Researcher: The target is a reverse transcriptase zinc-binding domain-containing protein from Brassica, possibly just one domain of it. The site is mostly helical, with adjoining loops, and the binder is a nanobody, numbered sequentially rather than by an antibody scheme.

Target: MHPESRNHLFFDCAFSFELWSRLSTRCCLAPVSSWEQTVAQMGSLRGGKAVTLISLLVWQATLYWIWNERNGRIHARPFRTVGVIYKAIDHQIRNKISSFRDTSPSLSSKMMQQWFSTA

Starting nanobody: EVQLLESGGGLVQAGDSLRLSCAASGRTFPDYISGWFRQAPGKEREFVAAISEFFDSTYYADSVKGRFTISRDNAKNTVYLQMNSLKPEDTAIYYCAALVLDDGDDDDLTKLSLYWGQGTQVTVSS

The predicted pose of the binder on its target:
């Protein structure tokens, strides 16, 4: 079985792949479309929980915005550029990291430091 | 370690509804994405639906959008797939999958794992 056939490709058009490539590079991930390959890469990252959570957040935010943009195009709305969506994802990541301050302030600080270091 | 057990499959008529359940055992939530995939005879496994904890959002394949609803009950550690207006084309083995961050108390032992259930058969006769 071809590895990609198990996980349905979410990033197989040029638009989606460009967006994922920019964001995955910030997480030291190769921009692959397979869910299993992406999870395996995240499991190999050094840096512990903060690095792993950022990678997971970025992947989920990218999935969210690709599917949200795809729904907008199906309903004939004007589509957004990769750059616009990239900035929206960056803002969303920062907000989510900040939301950990009440429960895990040390983790939130480590995550924010890591995210800014790749800007 | 997490084990996923699907239930709720069966034989139904076109137009009927079914609700699939995926119960997780072990320590899991809240930091994961869960979903459903399906594989019909002679076809590749395909994405059906997913739910994300980080963004409180759901995603659906075009073929099921408007008919299927994914949801989660964190108190029961269970993910559901409500399948309405079933068609013969929905016949497949349905697999639950969950992405779990197993972090214990030690950041150095954090690991990310993808778990799959054994599958539950859904058969829709015309």
């Amino acid at each position: 079985m071809h590895p990609e056939s198990r996980n349905h490709l979410f990033f197989d058009c040029a638009f989606s792949f460009e967006l994922w490539s920019r964001l995955s590079t910030r997480c030291c991930l190769a921009p692959v479309s397979s869910w299993e390959q992406t999870v395996a890469q995240m499991g190999s990252l050094r840096g512990g929980k903060a690095v792993t959570l950022i990678s997971l957040l970025v992947w989920q935010a990218t999935l969210y915005w690709i599917w949200n943009e795809r729904n907008g195009r199906i309903h004939a709305r004007p589509f957004r550029t990769v750059g616009v969506i990239y900035k929206a994802i960056d803002h969303q990541i920062r907000n989510k990291i900040s939301s950990f301050r009440d429960t895990s302030p040390s983790l939130s600080s480590k995550m924010m430091q890591q995210w800014f270091s790749t800007a | 370690e997490v084990q996923l057990l699907e239930s709720g499959g069966g034989l139904v008529q076109a137009g009927d509804s079914l609700r699939l359940s995926c119960a997780a055992s072990g320590r899991t939530f809240p930091d994961y994405i869960s979903g459903w995939f399906r594989q019909a005879p002679g076809k590749e496994r395909e994405f059906v639906a997913a739910i994300s904890e980080f963004f409180d959002s759901t995603y659906y394949a075009d073929s099921v959008k408007g008919r299927f609803t994914i949801s989660r009950d964190n108190a029961k550690n269970t993910v559901y797939l409500q399948m309405n207006s079933l068609k013969p084309e929905d016949t497949a083995i349905y697999y639950c999958a969950a992405l779990v961050l197993d972090d214990g108390d030690d950041d150095d032992l954090t690991k990310l794992s993808l778990y799959w259930g054994q599958g539950t058969q859904v058969t829709v006769s015309s």

Modeller: Every structure and binding effect here is computed, not measured. Each mutant is compared with the parent sequence, meaning the best design so far.

Researcher: Would the F54M+F55A mutant bind less well than the starting sequence?

Modeller: Yes, far less well by prediction, so it is dropped. In CDR2, Phe54 lies against target Leu56, Leu57, Gln60 and Lys96, and Phe55 against Gln60, Ala61 and Gln92. The mutant has no reliable pose; presumably flexible methionine and tiny alanine cannot cover the surface that both rings cover.

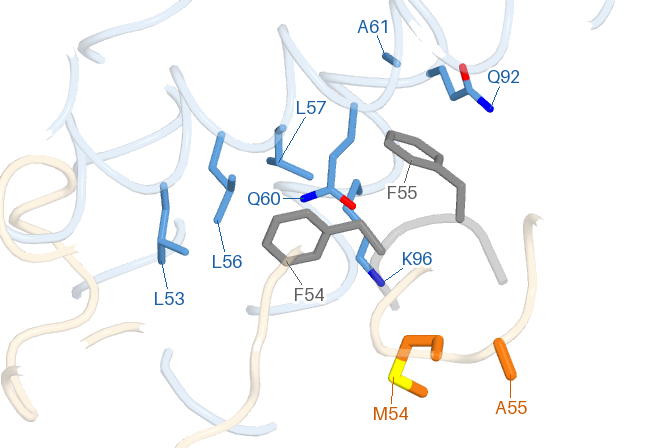
F54M+F55A laid onto the parent's pose, with old side chains gray, new ones orange and target residues, including Leu57, Gln60 and Gln92, blue. Here and below, any dashes link polar atoms that lie close in one sampled model; the description keeps to bonds found in a majority of the models.

Researcher: Does F55H+L112V make the binder stickier?

Modeller: Yes, it is predicted to be stickier and becomes the parent sequence. The pose shifts, and His55 now meets target Tyr64 and hydrogen-bonds to Gln92, which a phenylalanine ring cannot do. In CDR3, Val112 keeps leucine's contact with target Met42, adds Leu45 and Leu56, and makes backbone hydrogen bonds with Leu45 and Arg46. Its shorter side chain may let the loops approach, though either substitution could supply the gain.

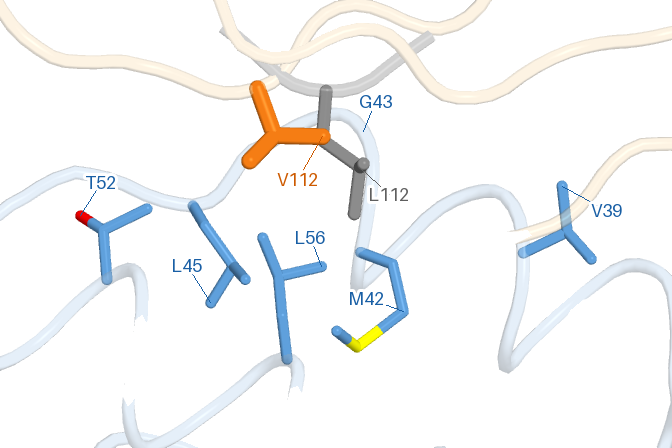
L112V beside target Met42, Leu45 and Leu56.

Researcher: Would it bind better or worse after D103F+L114N?

Modeller: Worse, the prediction says, so the parent stays. Both lie in CDR3. Phe103 touches target Lys49 and Leu53 but gives up aspartate's salt bridge to Lys49. Asn114 meets target Val39 as leucine does, but sets a polar amide against a hydrophobic surface. Either could be costly.

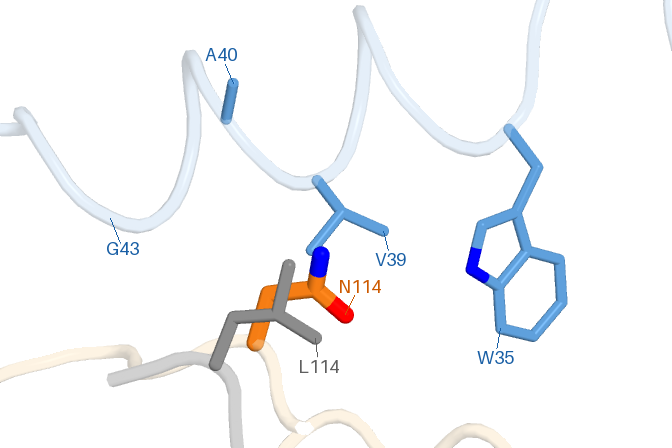
L114N near target Val39 and Ala40.

Researcher: Is L99F+V112L worth synthesizing if I want tighter binding?

Modeller: No, it is expected to bind worse and is set aside. In CDR3, Phe99 retains target Val39, Met42 and Trp59 and adds Gly43. Leu112, however, loses the backbone hydrogen bonds to target Leu45 and Arg46. That fits a preference for valine, although extra bulk at binder position 99 may also matter.

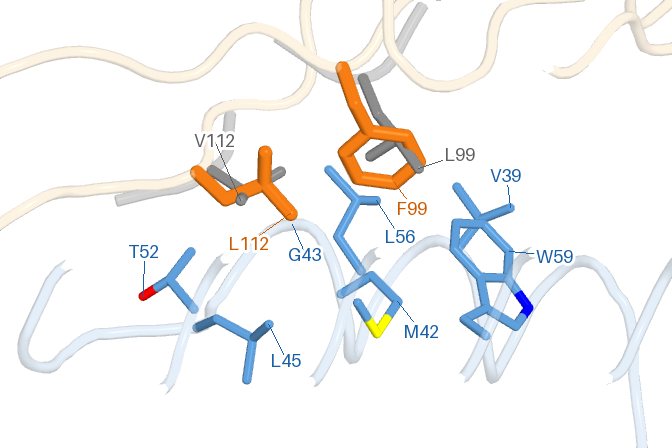
L99F+V112L around target Met42, Leu45, Leu56 and Trp59.

Researcher: Tell me whether Y59K+D103R hurts or helps.

Modeller: It hurts predicted binding badly, and neither substitution is kept. In the parent, CDR2's Tyr59 nestles among target Trp35, Leu63, Tyr64 and Trp67, while Asp103 pairs with target Lys49. No dependable pose emerges for the mutant. Lysine probably suits that aromatic patch poorly, and arginine would face another positive charge.

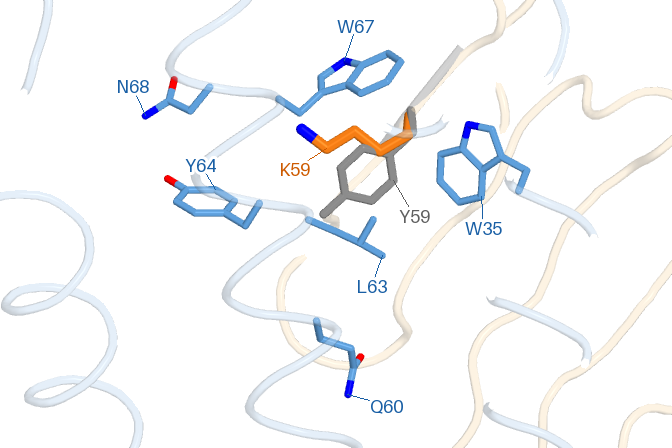
Y59K overlaid on the parent's pose, near target Trp35, Leu63, Tyr64 and Trp67.

Researcher: Would T110L+S113T bind less well than the parent sequence?

Modeller: No, it is predicted to bind better, and both CDR3 substitutions carry forward. Leu110 keeps threonine's contacts with target Lys49 and Thr52 and reaches Leu53. Binder Tyr32 and Asp108 also gain hydrogen bonds to the target backbone. Ser113 only grazes target Gly43 and Thr113 has no lasting contact, so the larger hydrophobic Leu110 seems the likelier contributor.

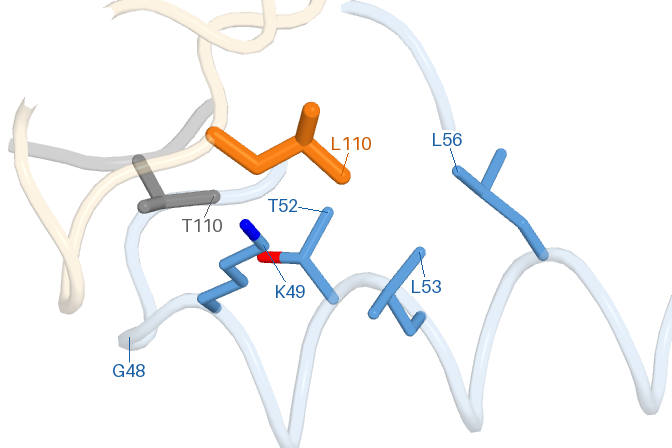
T110L beside target Lys49, Thr52 and Leu53.

Researcher: Does I33F+D107P make it stickier?

Modeller: Yes, stickier as modelled, making this the new parent sequence. In CDR1, Ile33 touches only target Trp59, whereas Phe33 spans Trp35, Trp59 and Gln60. A broad ring plausibly suits those tryptophans. CDR3 position 107 just brushes target Lys49 before and after, though proline might help by stiffening the loop.

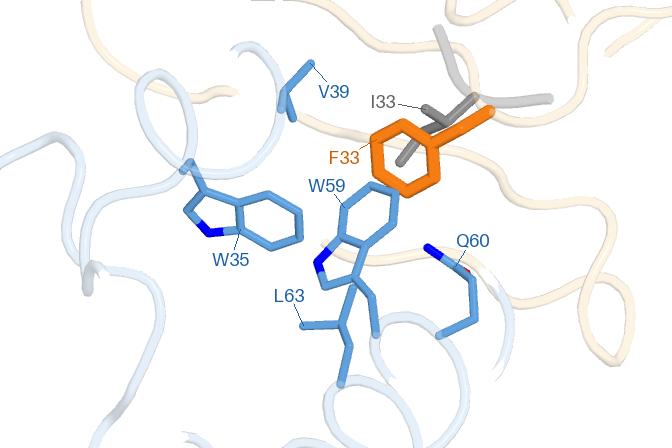
I33F near target Trp35, Trp59 and Gln60.

Researcher: Is binding better or worse after F54V+L110I?

Modeller: Neither; it is predicted to be similar, so the parent stands. Phe54 covers target Leu57, Gln60, Ala61, Tyr64 and Gln92, while Val54 keeps only Gln60. Binder His55 picks up target Gln60 and Ala61, perhaps compensating. Ile110 loses target Leu53 but preserves the backbone hydrogen bond with Gly47.

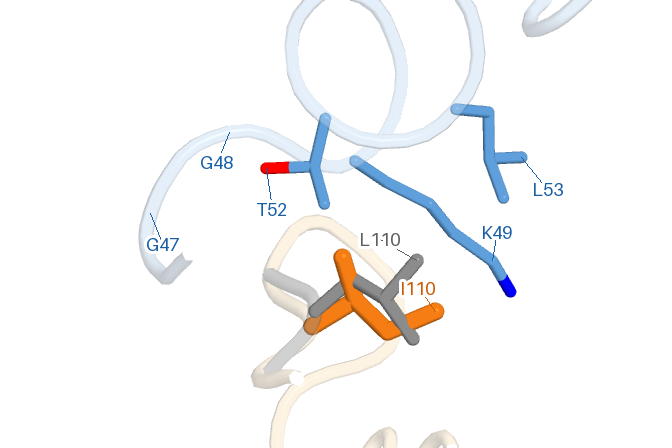
L110I near target Gly47, Lys49, Thr52 and Leu53.

Researcher: For tighter binding, is Y32W+K111D worth making?

Modeller: Probably not; computed binding looks unchanged, and it isn't adopted. In CDR1, Trp32 trades target Gln60 for Leu57 and loses tyrosine's hydrogen bond to the Leu56 backbone. In CDR3, Asp111 removes a like-charge encounter with target Arg46, but binder Asp103 loses its salt bridge. Gains and losses may cancel.

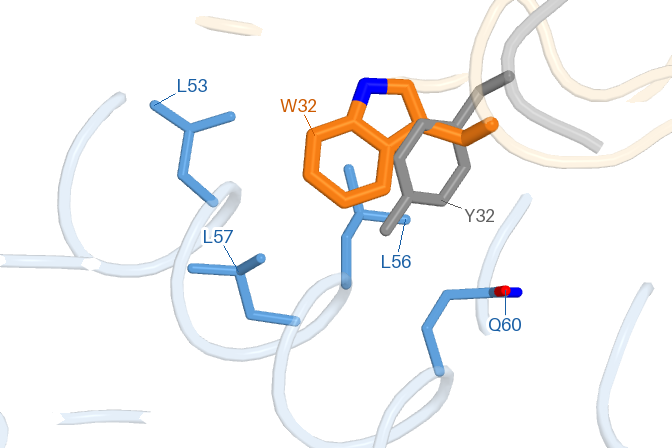
Y32W beside target Leu56, Leu57 and Gln60.

Researcher: Does S52D+F54M hurt or help?

Modeller: It hurts greatly in the prediction and is discarded. The parent's Ser52, in CDR2, hydrogen-bonds to target Gln60, which binder Phe54 also covers. The mutant cannot be placed with confidence. Since valine seems tolerated at 54, burying a charge at 52 is a plausible cause, but both mutants carrying Met54 fare badly, so methionine remains suspect too.

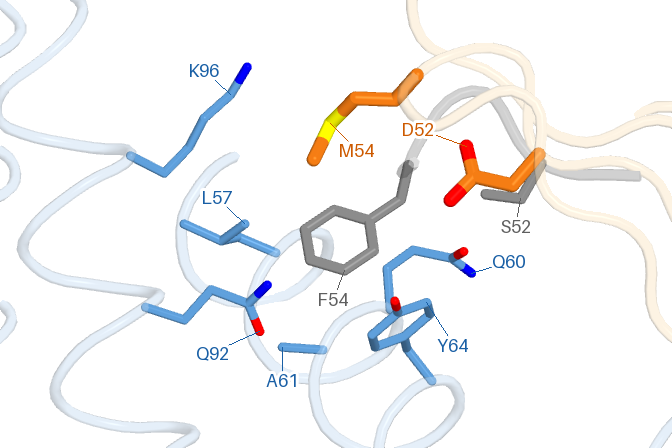
S52D+F54M superimposed on the parent's pose, near target Leu57, Gln60 and Tyr64.

Researcher: Would L110T+L114R bind less well than the parent sequence?

Modeller: Yes, predicted binding is weaker, so the parent remains. Thr110 loses target Leu53, but so does the apparently tolerated isoleucine, so threonine's polarity may matter more. Arg114 keeps leucine's contacts with target Val39 and Ala40 while bringing charge to a nonpolar patch, another possible cost.

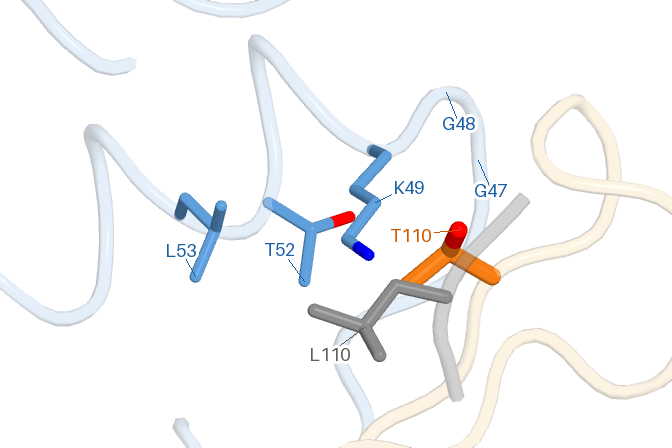
L110T near target Lys49, Thr52 and Leu53.

Researcher: Does S52F+S57N make the nanobody stickier?

Modeller: No, it is modelled as about equally sticky and isn't carried forward. Phe52 replaces serine's hydrogen bond with packing against target Trp59, Gln60 and Leu63, while binder Phe54 loses target Leu57 and Gln60. That looks like an even exchange. CDR2 position 57 stays peripheral, skimming target Tyr64 before and Gln60 after.

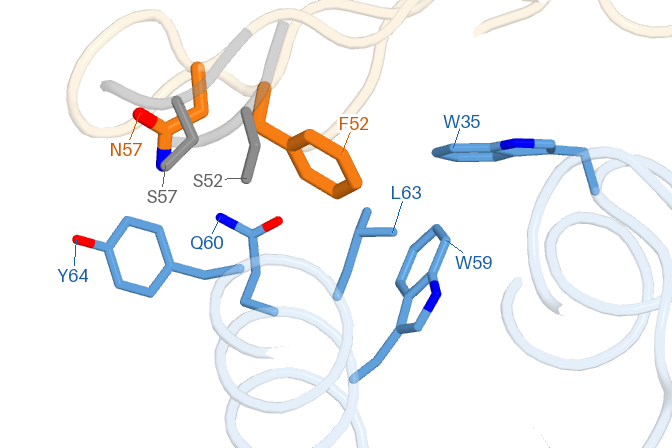
S52F+S57N near target Trp59, Gln60, Leu63 and Tyr64.

Researcher: Better or worse with F33I+L110I?

Modeller: Worse, as computed, so the parent is kept. Ile33 holds target Trp59 but loses Trp35 and Gln60, and Ile110 again loses target Leu53. Because L110I also appears in a mutant with little net change, the missing ring at 33 is the likelier cause, though it isn't tested alone.

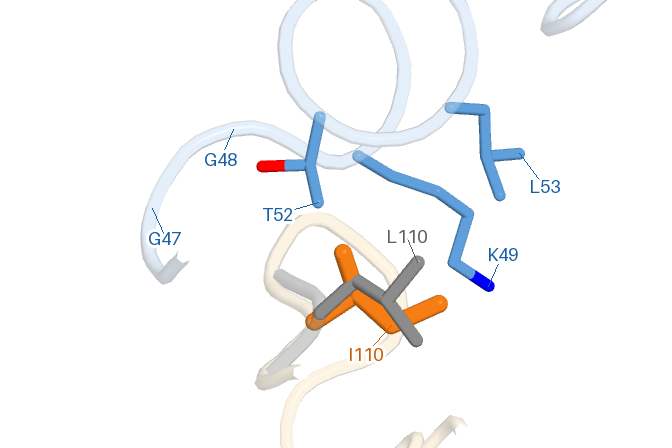
L110I alongside target Gly47, Lys49, Thr52 and Leu53.

Researcher: Is S34M+K111R worth synthesizing for a tighter binder?

Modeller: Probably not; predicted binding is about the same, and the parent stays. Neither serine nor methionine at CDR1 position 34 steadily engages the target. Arg111 rests against target Arg46, as lysine does, and keeps the positive charge, so the interface chemistry changes little.

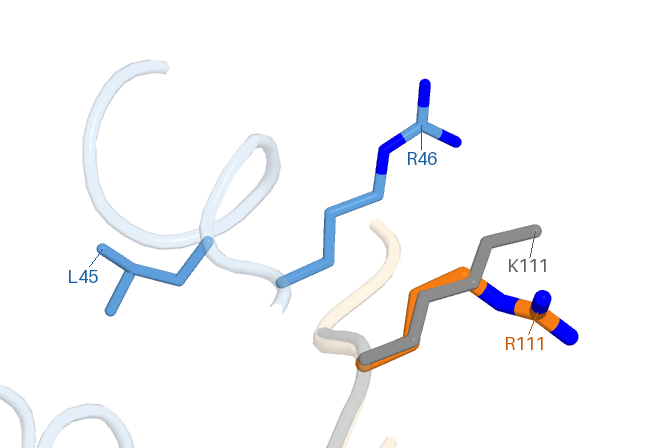
K111R beside target Leu45 and Arg46.

Researcher: Say whether V112N+L114F hurts or helps.

Modeller: It is predicted to hurt severely and is rejected. Val112 fits among target Met42, Gly43, Leu45 and Leu56. Asn112 hydrogen-bonds to the Met42 backbone and touches Leu45 and Thr52, but loses Leu56 and the backbone pairing with Leu45. Phe114 keeps target Val39 and loses Ala40. An amide in a hydrophobic recess is a likely problem, possibly compounded by the bulkier ring.

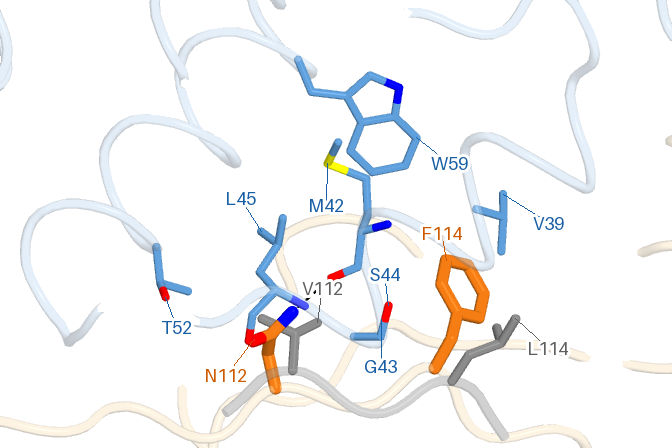
V112N+L114F around target Val39, Met42, Leu45 and Thr52.

Researcher: Which design is best overall?

Modeller: The one carrying I33F+F55H+D107P+T110L+L112V+S113T. It is predicted to bind far better than the start, with a confidently modelled interface.

Final sequence: EVQLLESGGGLVQAGDSLRLSCAASGRTFPDYFSGWFRQAPGKEREFVAAISEFHDSTYYADSVKGRFTISRDNAKNTVYLQMNSLKPEDTAIYYCAALVLDDGDDPDLLKVTLYWGQGTQVTVSS

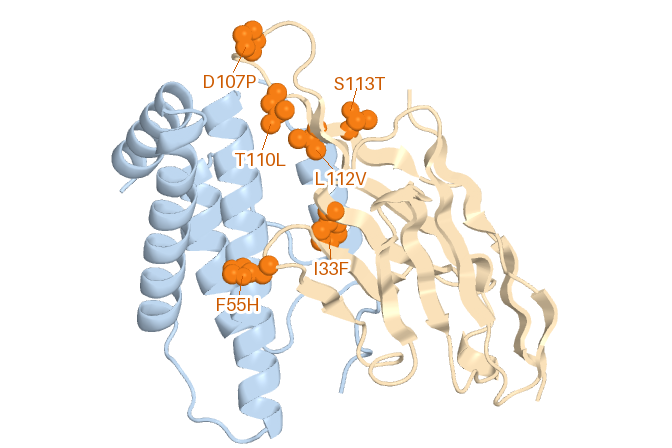
The final complex, with the target pale blue, the binder pale orange and side chains that differ from the start as orange spheres.

Researcher: What does this target want from a binder?

Modeller: Substitutions come in pairs here, so individual preferences are inferred. The predictions favor aromatic binder residues at 33 and 59, against the target surface bearing Trp35, Trp59 and Trp67. Nearby, they favor His55 bonding to target Gln92, with Phe54 alongside, although Val54 and Phe52 each seem tolerated.

In CDR3, they favor aliphatic side chains: compact Val112 with its backbone paired to target Leu45, leucine or isoleucine at 110 by target Thr52, and Leu99 and Leu114 against target Val39. Binder Asp103 complements target Lys49, though one mutant loses that bridge without a net cost. Binder positions 34, 57 and 111 look permissive.

The predictions argue against removing both rings at 54 and 55, combining Asp52 with Met54, placing positive charges at 59 and 103, or putting polar or bulkier side chains at 112 and 114.